Mutating a nanobody against a bacterial DUF4258 domain-containing protein

The target is a bacterial DUF4258 domain-containing protein: MGRRDCFMTMVDSPMMEFTLSKHAEDTMREREIDFAWLVATMEAPEATELHPDDSTLIYAFRRIPEFGNRVLRVVYNQTRTPPHIVTAYFDRTAGGKL

The starting binder is a nanobody, numbered sequentially along its chain: DVQLVESGGGLVQPGGSLRLSCAASGFTISTYTMGWFRQAPGKEREFIGAIIRGRGVKYYAVSEKGRFTISRDNSKNTLYLQMNSLRPEDTAVYYCAASRGSSFPRDPESYDYWGQGTLVTVSS

Structure prediction before any mutation:
Amino acid sequence: MGRRDCFMTMVDSPMMEFTLSKHAEDTMREREIDFAWLVATMEAPEATELHPDDSTLIYAFRRIPEFGNRVLRVVYNQTRTPPHIVTAYFDRTAGGKL
Amino acid sequence: DVQLVESGGGLVQPGGSLRLSCAASGFTISTYTMGWFRQAPGKEREFIGAIIRGRGVKYYAVSEKGRFTISRDNSKNTLYLQMNSLRPEDTAVYYCAASRGSSFPRDPESYDYWGQGTLVTVSS
């Protein structure tokens, strides 16, 4: 824990709520992305980055042990309340960085 | 002997608020993904949102625009749906449901157990 953790833990706290459109959900099913992998990535991302072209969007990354430690990237809109997941896919270029 | 019992439905004026409860027995609520659905007369069952087993990440249908909040109280083994700014279009029978699986919470087929429903009527 570290400190009293109101500050440090809150900085590291997982995302606890989100929305996901039916279309984005259907796309993830087509890509065979398990919903549990999406949840794990939002709860405990190993890395996050601001989207290079759209400052309303954030990338969240997590290795998925059940799928060969491939990196799932989740793209979400941080300006929405709750945050809105736009898409998710396996990121072939991020594996070496994590 | 799993059982889900909704309560708290009733008649409410437009713009009002209502809190629904779903009392669970026969299982520990935090080990299941718990969802709320509703079904208006003549319409298909509509997903509202879910609270995911374990840490309790919440997943909401986009259509709710933040008017509805899902919560659970593990000490009471009870799921809640707080509904604010109610409109006549929110009139429906509201159902809670429980799933052990990891399938998408929006799919009614993902849920193993369902409550009997509680009627919410929004009318002047």

All structures and binding outcomes here are computed predictions, and none has been measured.

The first variant is Arg55Gln/Pro105Phe. Binder Arg55, in CDR2, rests against target Glu43, and Pro105, in CDR3, against target Phe35. Against the starting binder, our working design, predicted binding is far weaker. No reliable pose emerges, and the two effects cannot be separated.

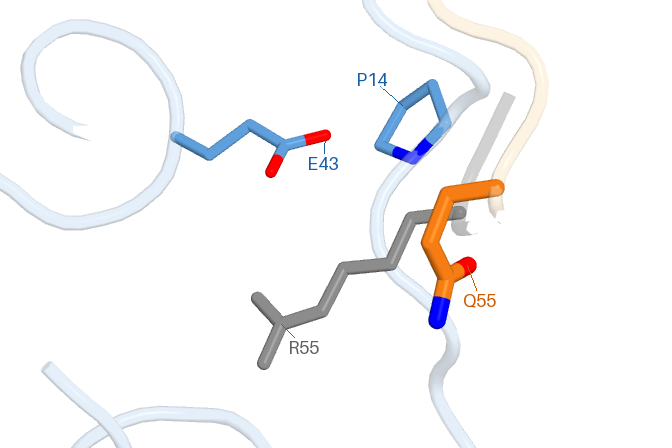
Arg55Gln near target Pro14 and Glu43, with the old side chain gray, the new one orange and target residues blue. Only one of the repeated predictions is pictured each time, with dashes for its possible hydrogen bonds; the description keeps to bonds found in a majority of the models.

Gly56Glu/Ser102Gly changes a CDR2 glycine that grazes target Met16 and a CDR3 serine that grazes target Asp34, Phe35 and Ala36. The predicted verdict is a severely impaired binder, with no dependable placement. Position 56 may need glycine's backbone freedom, though neither mutation is tested alone.

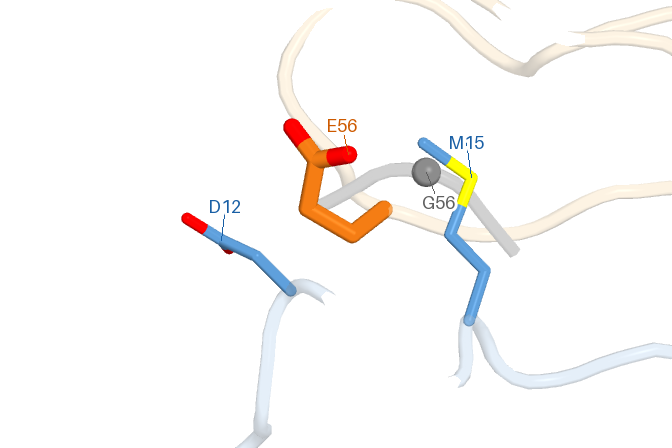
Gly56Glu near target Asp12 and Met15.

Phe104Ser removes a CDR3 ring lying against target Glu25, Met28, Arg29 and Phe35. Relative to the working design, it makes the modelled interaction weaker. Serine keeps only Arg29, and the binder shifts, gaining a salt bridge from its Arg53 to target Asp34 but losing a backbone hydrogen bond to target Met16. The ring probably helps seat the whole binder.

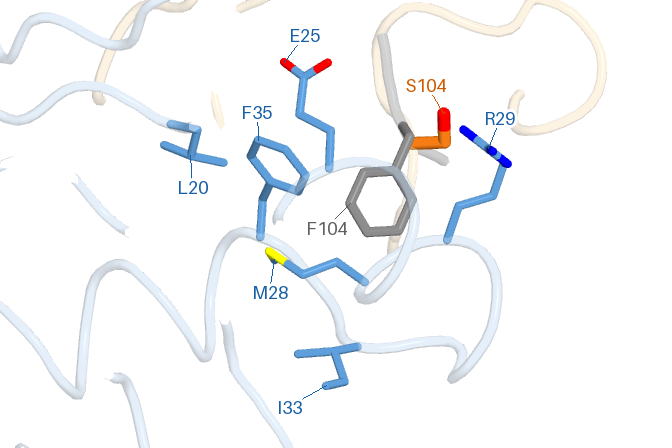
Phe104Ser with target Glu25, Met28, Arg29 and Phe35.

Ser102His enlarges the serine at the edge of target residues 34 to 36. It renders the binder neither more nor less potent in predicted binding and is not kept. Histidine reaches target Ala36, a contact that seems to add little.

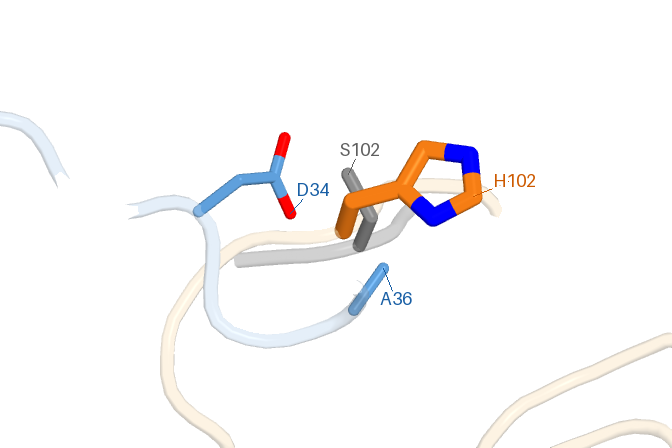
Ser102His beside target Asp34 and Ala36.

Lys58Arg/Ser102Arg changes that serine along with Lys58 in CDR2, which touches target Glu17 and forms backbone hydrogen bonds with target Met16 and Phe18. With this pair included, the binder is expected to track the working design closely, so the design stands. Both arginines repeat the old contacts, though binder Val57 loses target Val39. Arginine plausibly serves at 58 because it preserves both charge and backbone pairing.

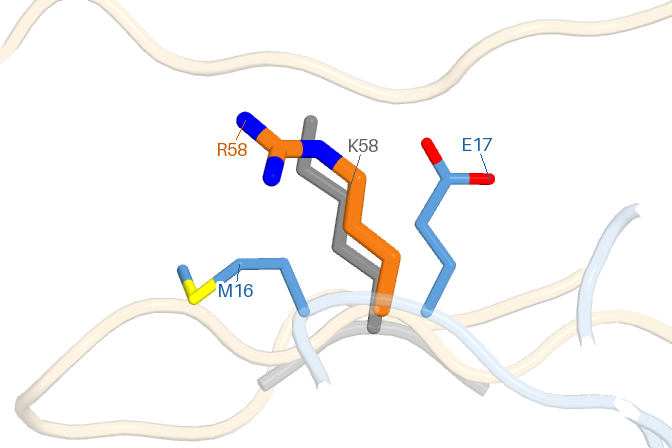
Lys58Arg beside target Met16 and Glu17.

In Tyr59Leu/Ser103Gly, the outgoing CDR2 tyrosine lies against target Phe18, Thr19, Leu20 and Phe35 and hydrogen-bonds to Glu25, while the CDR3 serine skims Phe35. If the binder acquires both mutations, the complex is predicted to be more stable, and this becomes the working design. Leu59 keeps the packing without the hydrogen bond, and Gly103 still skims Phe35. Leucine may fit this largely nonpolar patch better, or glycine may relax the loop.

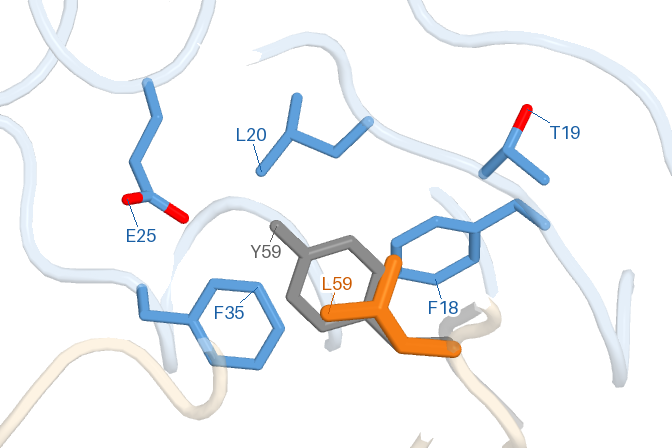
Tyr59Leu among target Phe18, Thr19, Leu20, Glu25 and Phe35.

Arg55Ser shortens an arginine that now only brushes target Pro14, Met16 and Glu43. Compared with the working design, predicted binding is far weaker. Serine makes a hydrogen bond to Glu43, so the contacts do not explain the drop. Lost charge attraction is one possibility.

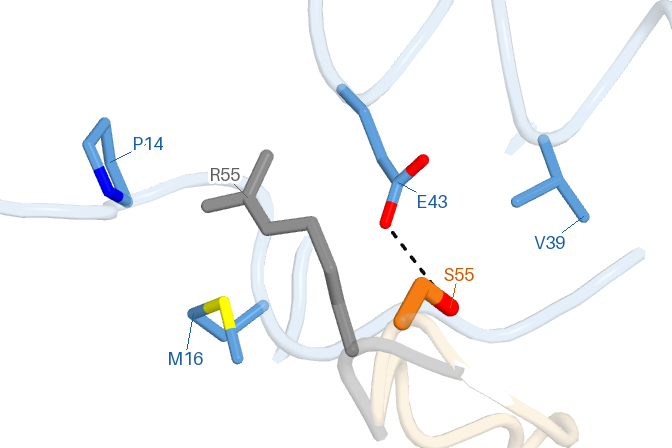
Arg55Ser with target Pro14, Met16, Val39 and Glu43.

Val57Trp/Phe104Asn alters both loops. Binder Val57 nestles among target Met16, Phe18, Val39 and Glu43, while Phe104 covers target Glu25, Met28, Arg29 and Phe35. The computed verdict is a greatly impaired binder, without a trustworthy pose. Tryptophan may crowd the valine's site, and asparagine, like serine earlier, may be a poor substitute for the ring.

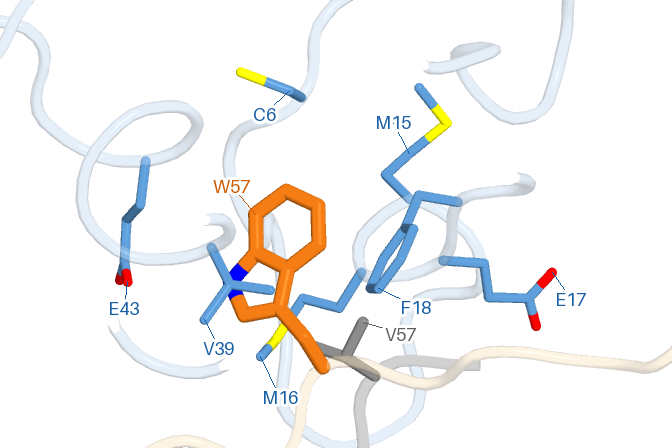
Val57Trp among target Met16, Phe18, Val39 and Glu43.

Lys58Met/Asp107Trp replaces the lysine beside target Glu17 and a CDR3 aspartate that forms a salt bridge with target Arg29. Relative to the working design, the pair makes the predicted interaction much weaker. The binder cannot be placed with confidence, perhaps because two complementary charges disappear together.

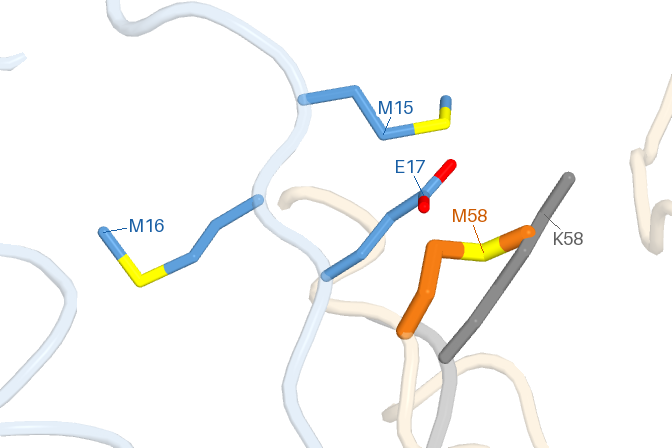
Lys58Met near target Met15, Met16 and Glu17.

Arg55Tyr puts a ring where arginine lightly meets target Pro14, Met16 and Glu43. It renders the binder far less potent in modelled binding. Tyrosine does lie against Glu43, so again contacts give no explanation. Since small and large neutral residues both fare badly, charge probably matters more than bulk.

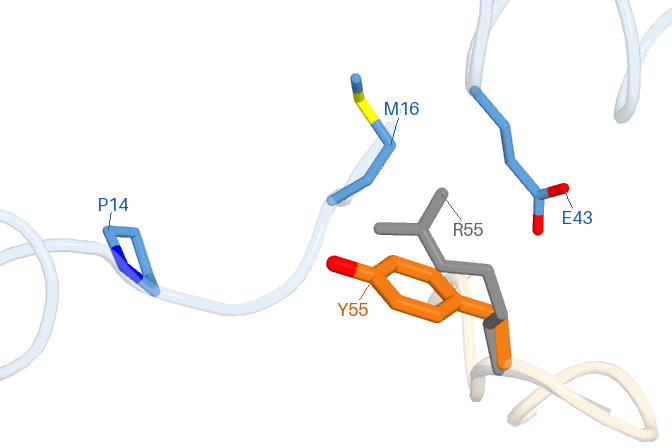
Arg55Tyr near target Pro14, Met16 and Glu43.

Arg106Leu replaces a CDR3 arginine that hydrogen-bonds to the backbone of target Leu20, lies against Lys22 and forms a salt bridge with Glu25. As long as it is included, the binder is expected to outbind the working design, and the mutation is carried forward. Leucine only grazes target Leu20 and Glu25, while binder Leu59 loses Leu20 and binder Phe104 loses Glu25. These contacts do not account for the gain. Arginine may have been costly to bury beside the positive Lys22.

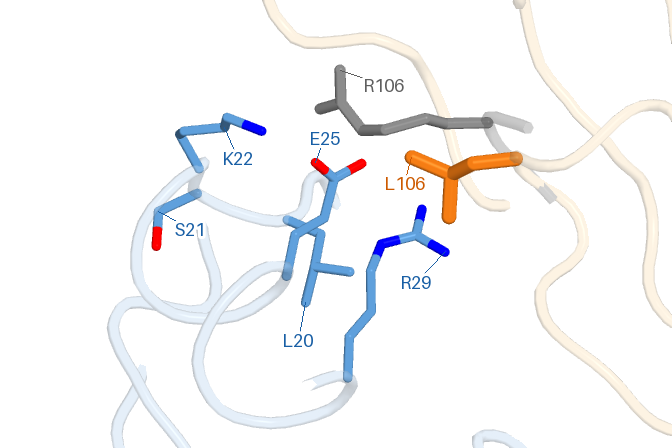
Arg106Leu with target Leu20, Lys22 and Glu25.

Lys58Tyr/Asp107Arg again changes the binder's partners for target Glu17 and Arg29. Assuming the binder takes both, the modelled complex is far less stable. Tyr58 keeps the backbone bonds and adds target Pro14, and binder Gly56 gains backbone bonds to target Met15 and Met16. However, Arg107 sits close to target Lys22 and Arg29. Repulsion in place of a salt bridge likely outweighs the additions, though losing the lysine may also count.

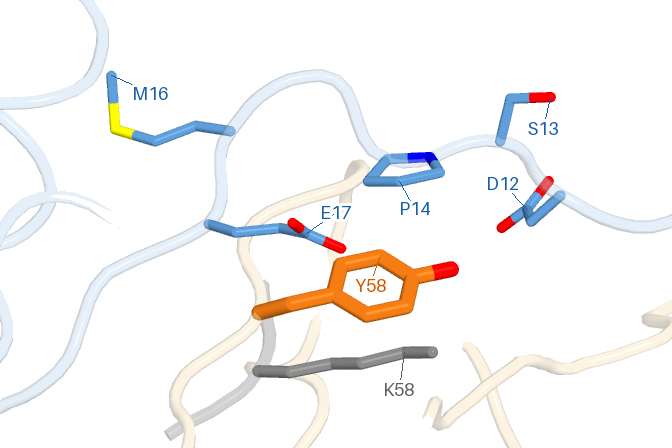
Lys58Tyr with target Pro14, Met16 and Glu17.

Arg55Gly/Val57Lys removes the arginine near target Glu43 and replaces the valine against target Met16, Phe18, Val39 and Glu43. Set against the working design, computed binding is far weaker, and no convincing pose is found. A charge at 57 apparently cannot stand in for one at 55, perhaps because its surroundings are mostly nonpolar.

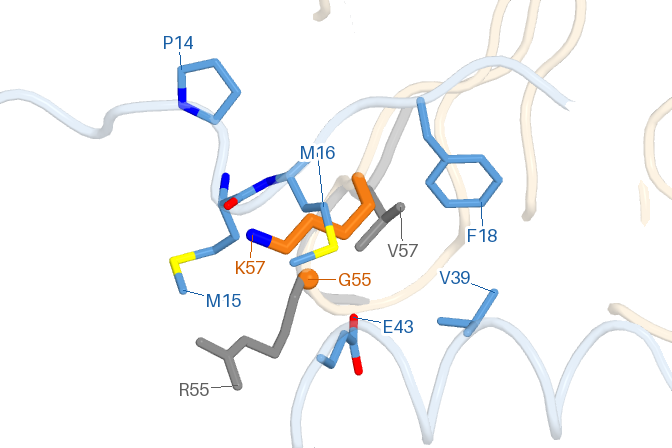
Arg55Gly/Val57Lys overlaid on the earlier design's pose, with target Met16, Phe18, Val39 and Glu43.

Gly103Ile/Leu106Trp enlarges two CDR3 residues, the first barely reaching target Phe35 and the second target Leu20 and Glu25. The predicted verdict is an improved binder, which becomes the working design. Ile103 lies against target Asp34 and forms a backbone hydrogen bond with Phe35, while Trp106 spreads over target Leu20, Glu25 and Met28. Binder Leu59 regains Leu20, and target Glu43 trades its contact with binder Val57 for a salt bridge with Arg55. Fuller packing probably helps, although neither mutation can be credited alone.

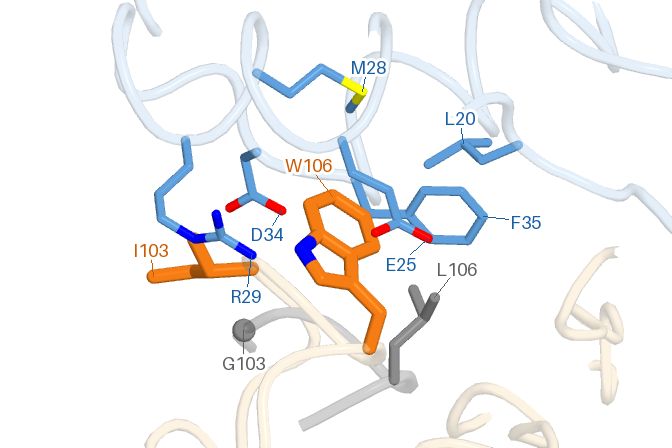
Gly103Ile/Leu106Trp with target Leu20, Glu25, Met28, Asp34 and Phe35.

Arg55Gln/Leu59Tyr neutralizes the arginine paired with target Glu43 and restores tyrosine where leucine meets target Phe18, Thr19, Leu20 and Phe35. Relative to the working design, the predicted interaction is far weaker. The pose is too uncertain to read, but the result agrees with the earlier losses on replacing Arg55.

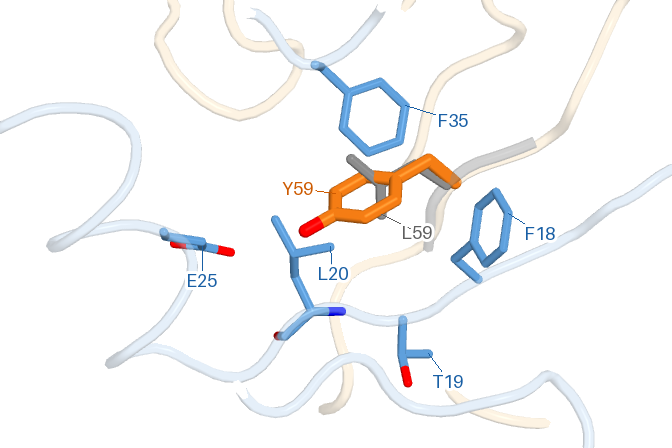
Leu59Tyr overlaid on the earlier design's pose, with target Phe18, Thr19, Leu20, Glu25 and Phe35.

Lys58Asn/Leu59Val shortens the lysine whose backbone pairs with target Met16 and Phe18, and the leucine against target residues 18 to 20 and Phe35. It renders the binder much less potent in predicted binding. The binder moves: Asn58 pairs with the backbone of target Thr9, and Val59 meets target Cys6 and Phe35. Binder Val57 loses target Met16 and Phe18, and framework Tyr60 loses target Glu17. The shorter side chains may fail to hold CDR2 in register.

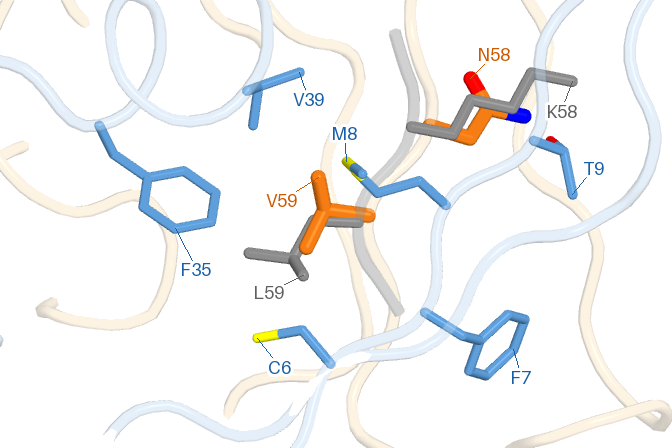
Lys58Asn/Leu59Val with the old binder overlaid on the variant's pose, near target Cys6, Thr9 and Phe35.

The best design carries Tyr59Leu/Ser103Ile/Arg106Trp and is predicted to bind far better than the start, with a confidently modelled interface: DVQLVESGGGLVQPGGSLRLSCAASGFTISTYTMGWFRQAPGKEREFIGAIIRGRGVKLYAVSEKGRFTISRDNSKNTLYLQMNSLRPEDTAVYYCAASRGSIFPWDPESYDYWGQGTLVTVSS

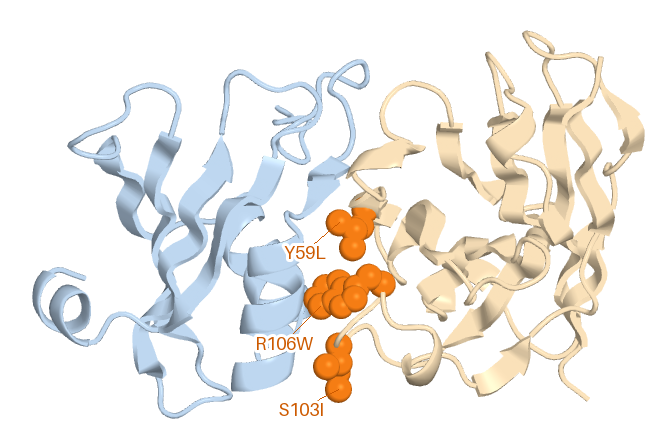
The whole final complex, with the target pale blue, the binder pale orange and side chains that differ from the start as orange spheres.

Against this target, the predictions favor a binder whose residues 58 and 60 pair through their backbones with target Met16 and Phe18. Aliphatic Val57 and Leu59 cover the adjoining nonpolar surface, and Ile52 and Pro105 rest on target Phe35. In CDR3, they favor a ring at 104 and the bulky nonpolar pair Ile103 and Trp106, while position 102 tolerates histidine or arginine.

They also favor matched charges: Arg55 for target Glu43, lysine or arginine at 58 beside target Glu17, and Asp107 for target Arg29. The changes to avoid are a neutral residue at 55, a small polar one at 104 and, judging only from paired mutations, bulk or charge at 57, shortening of 58 and 59, and a positive charge at 107.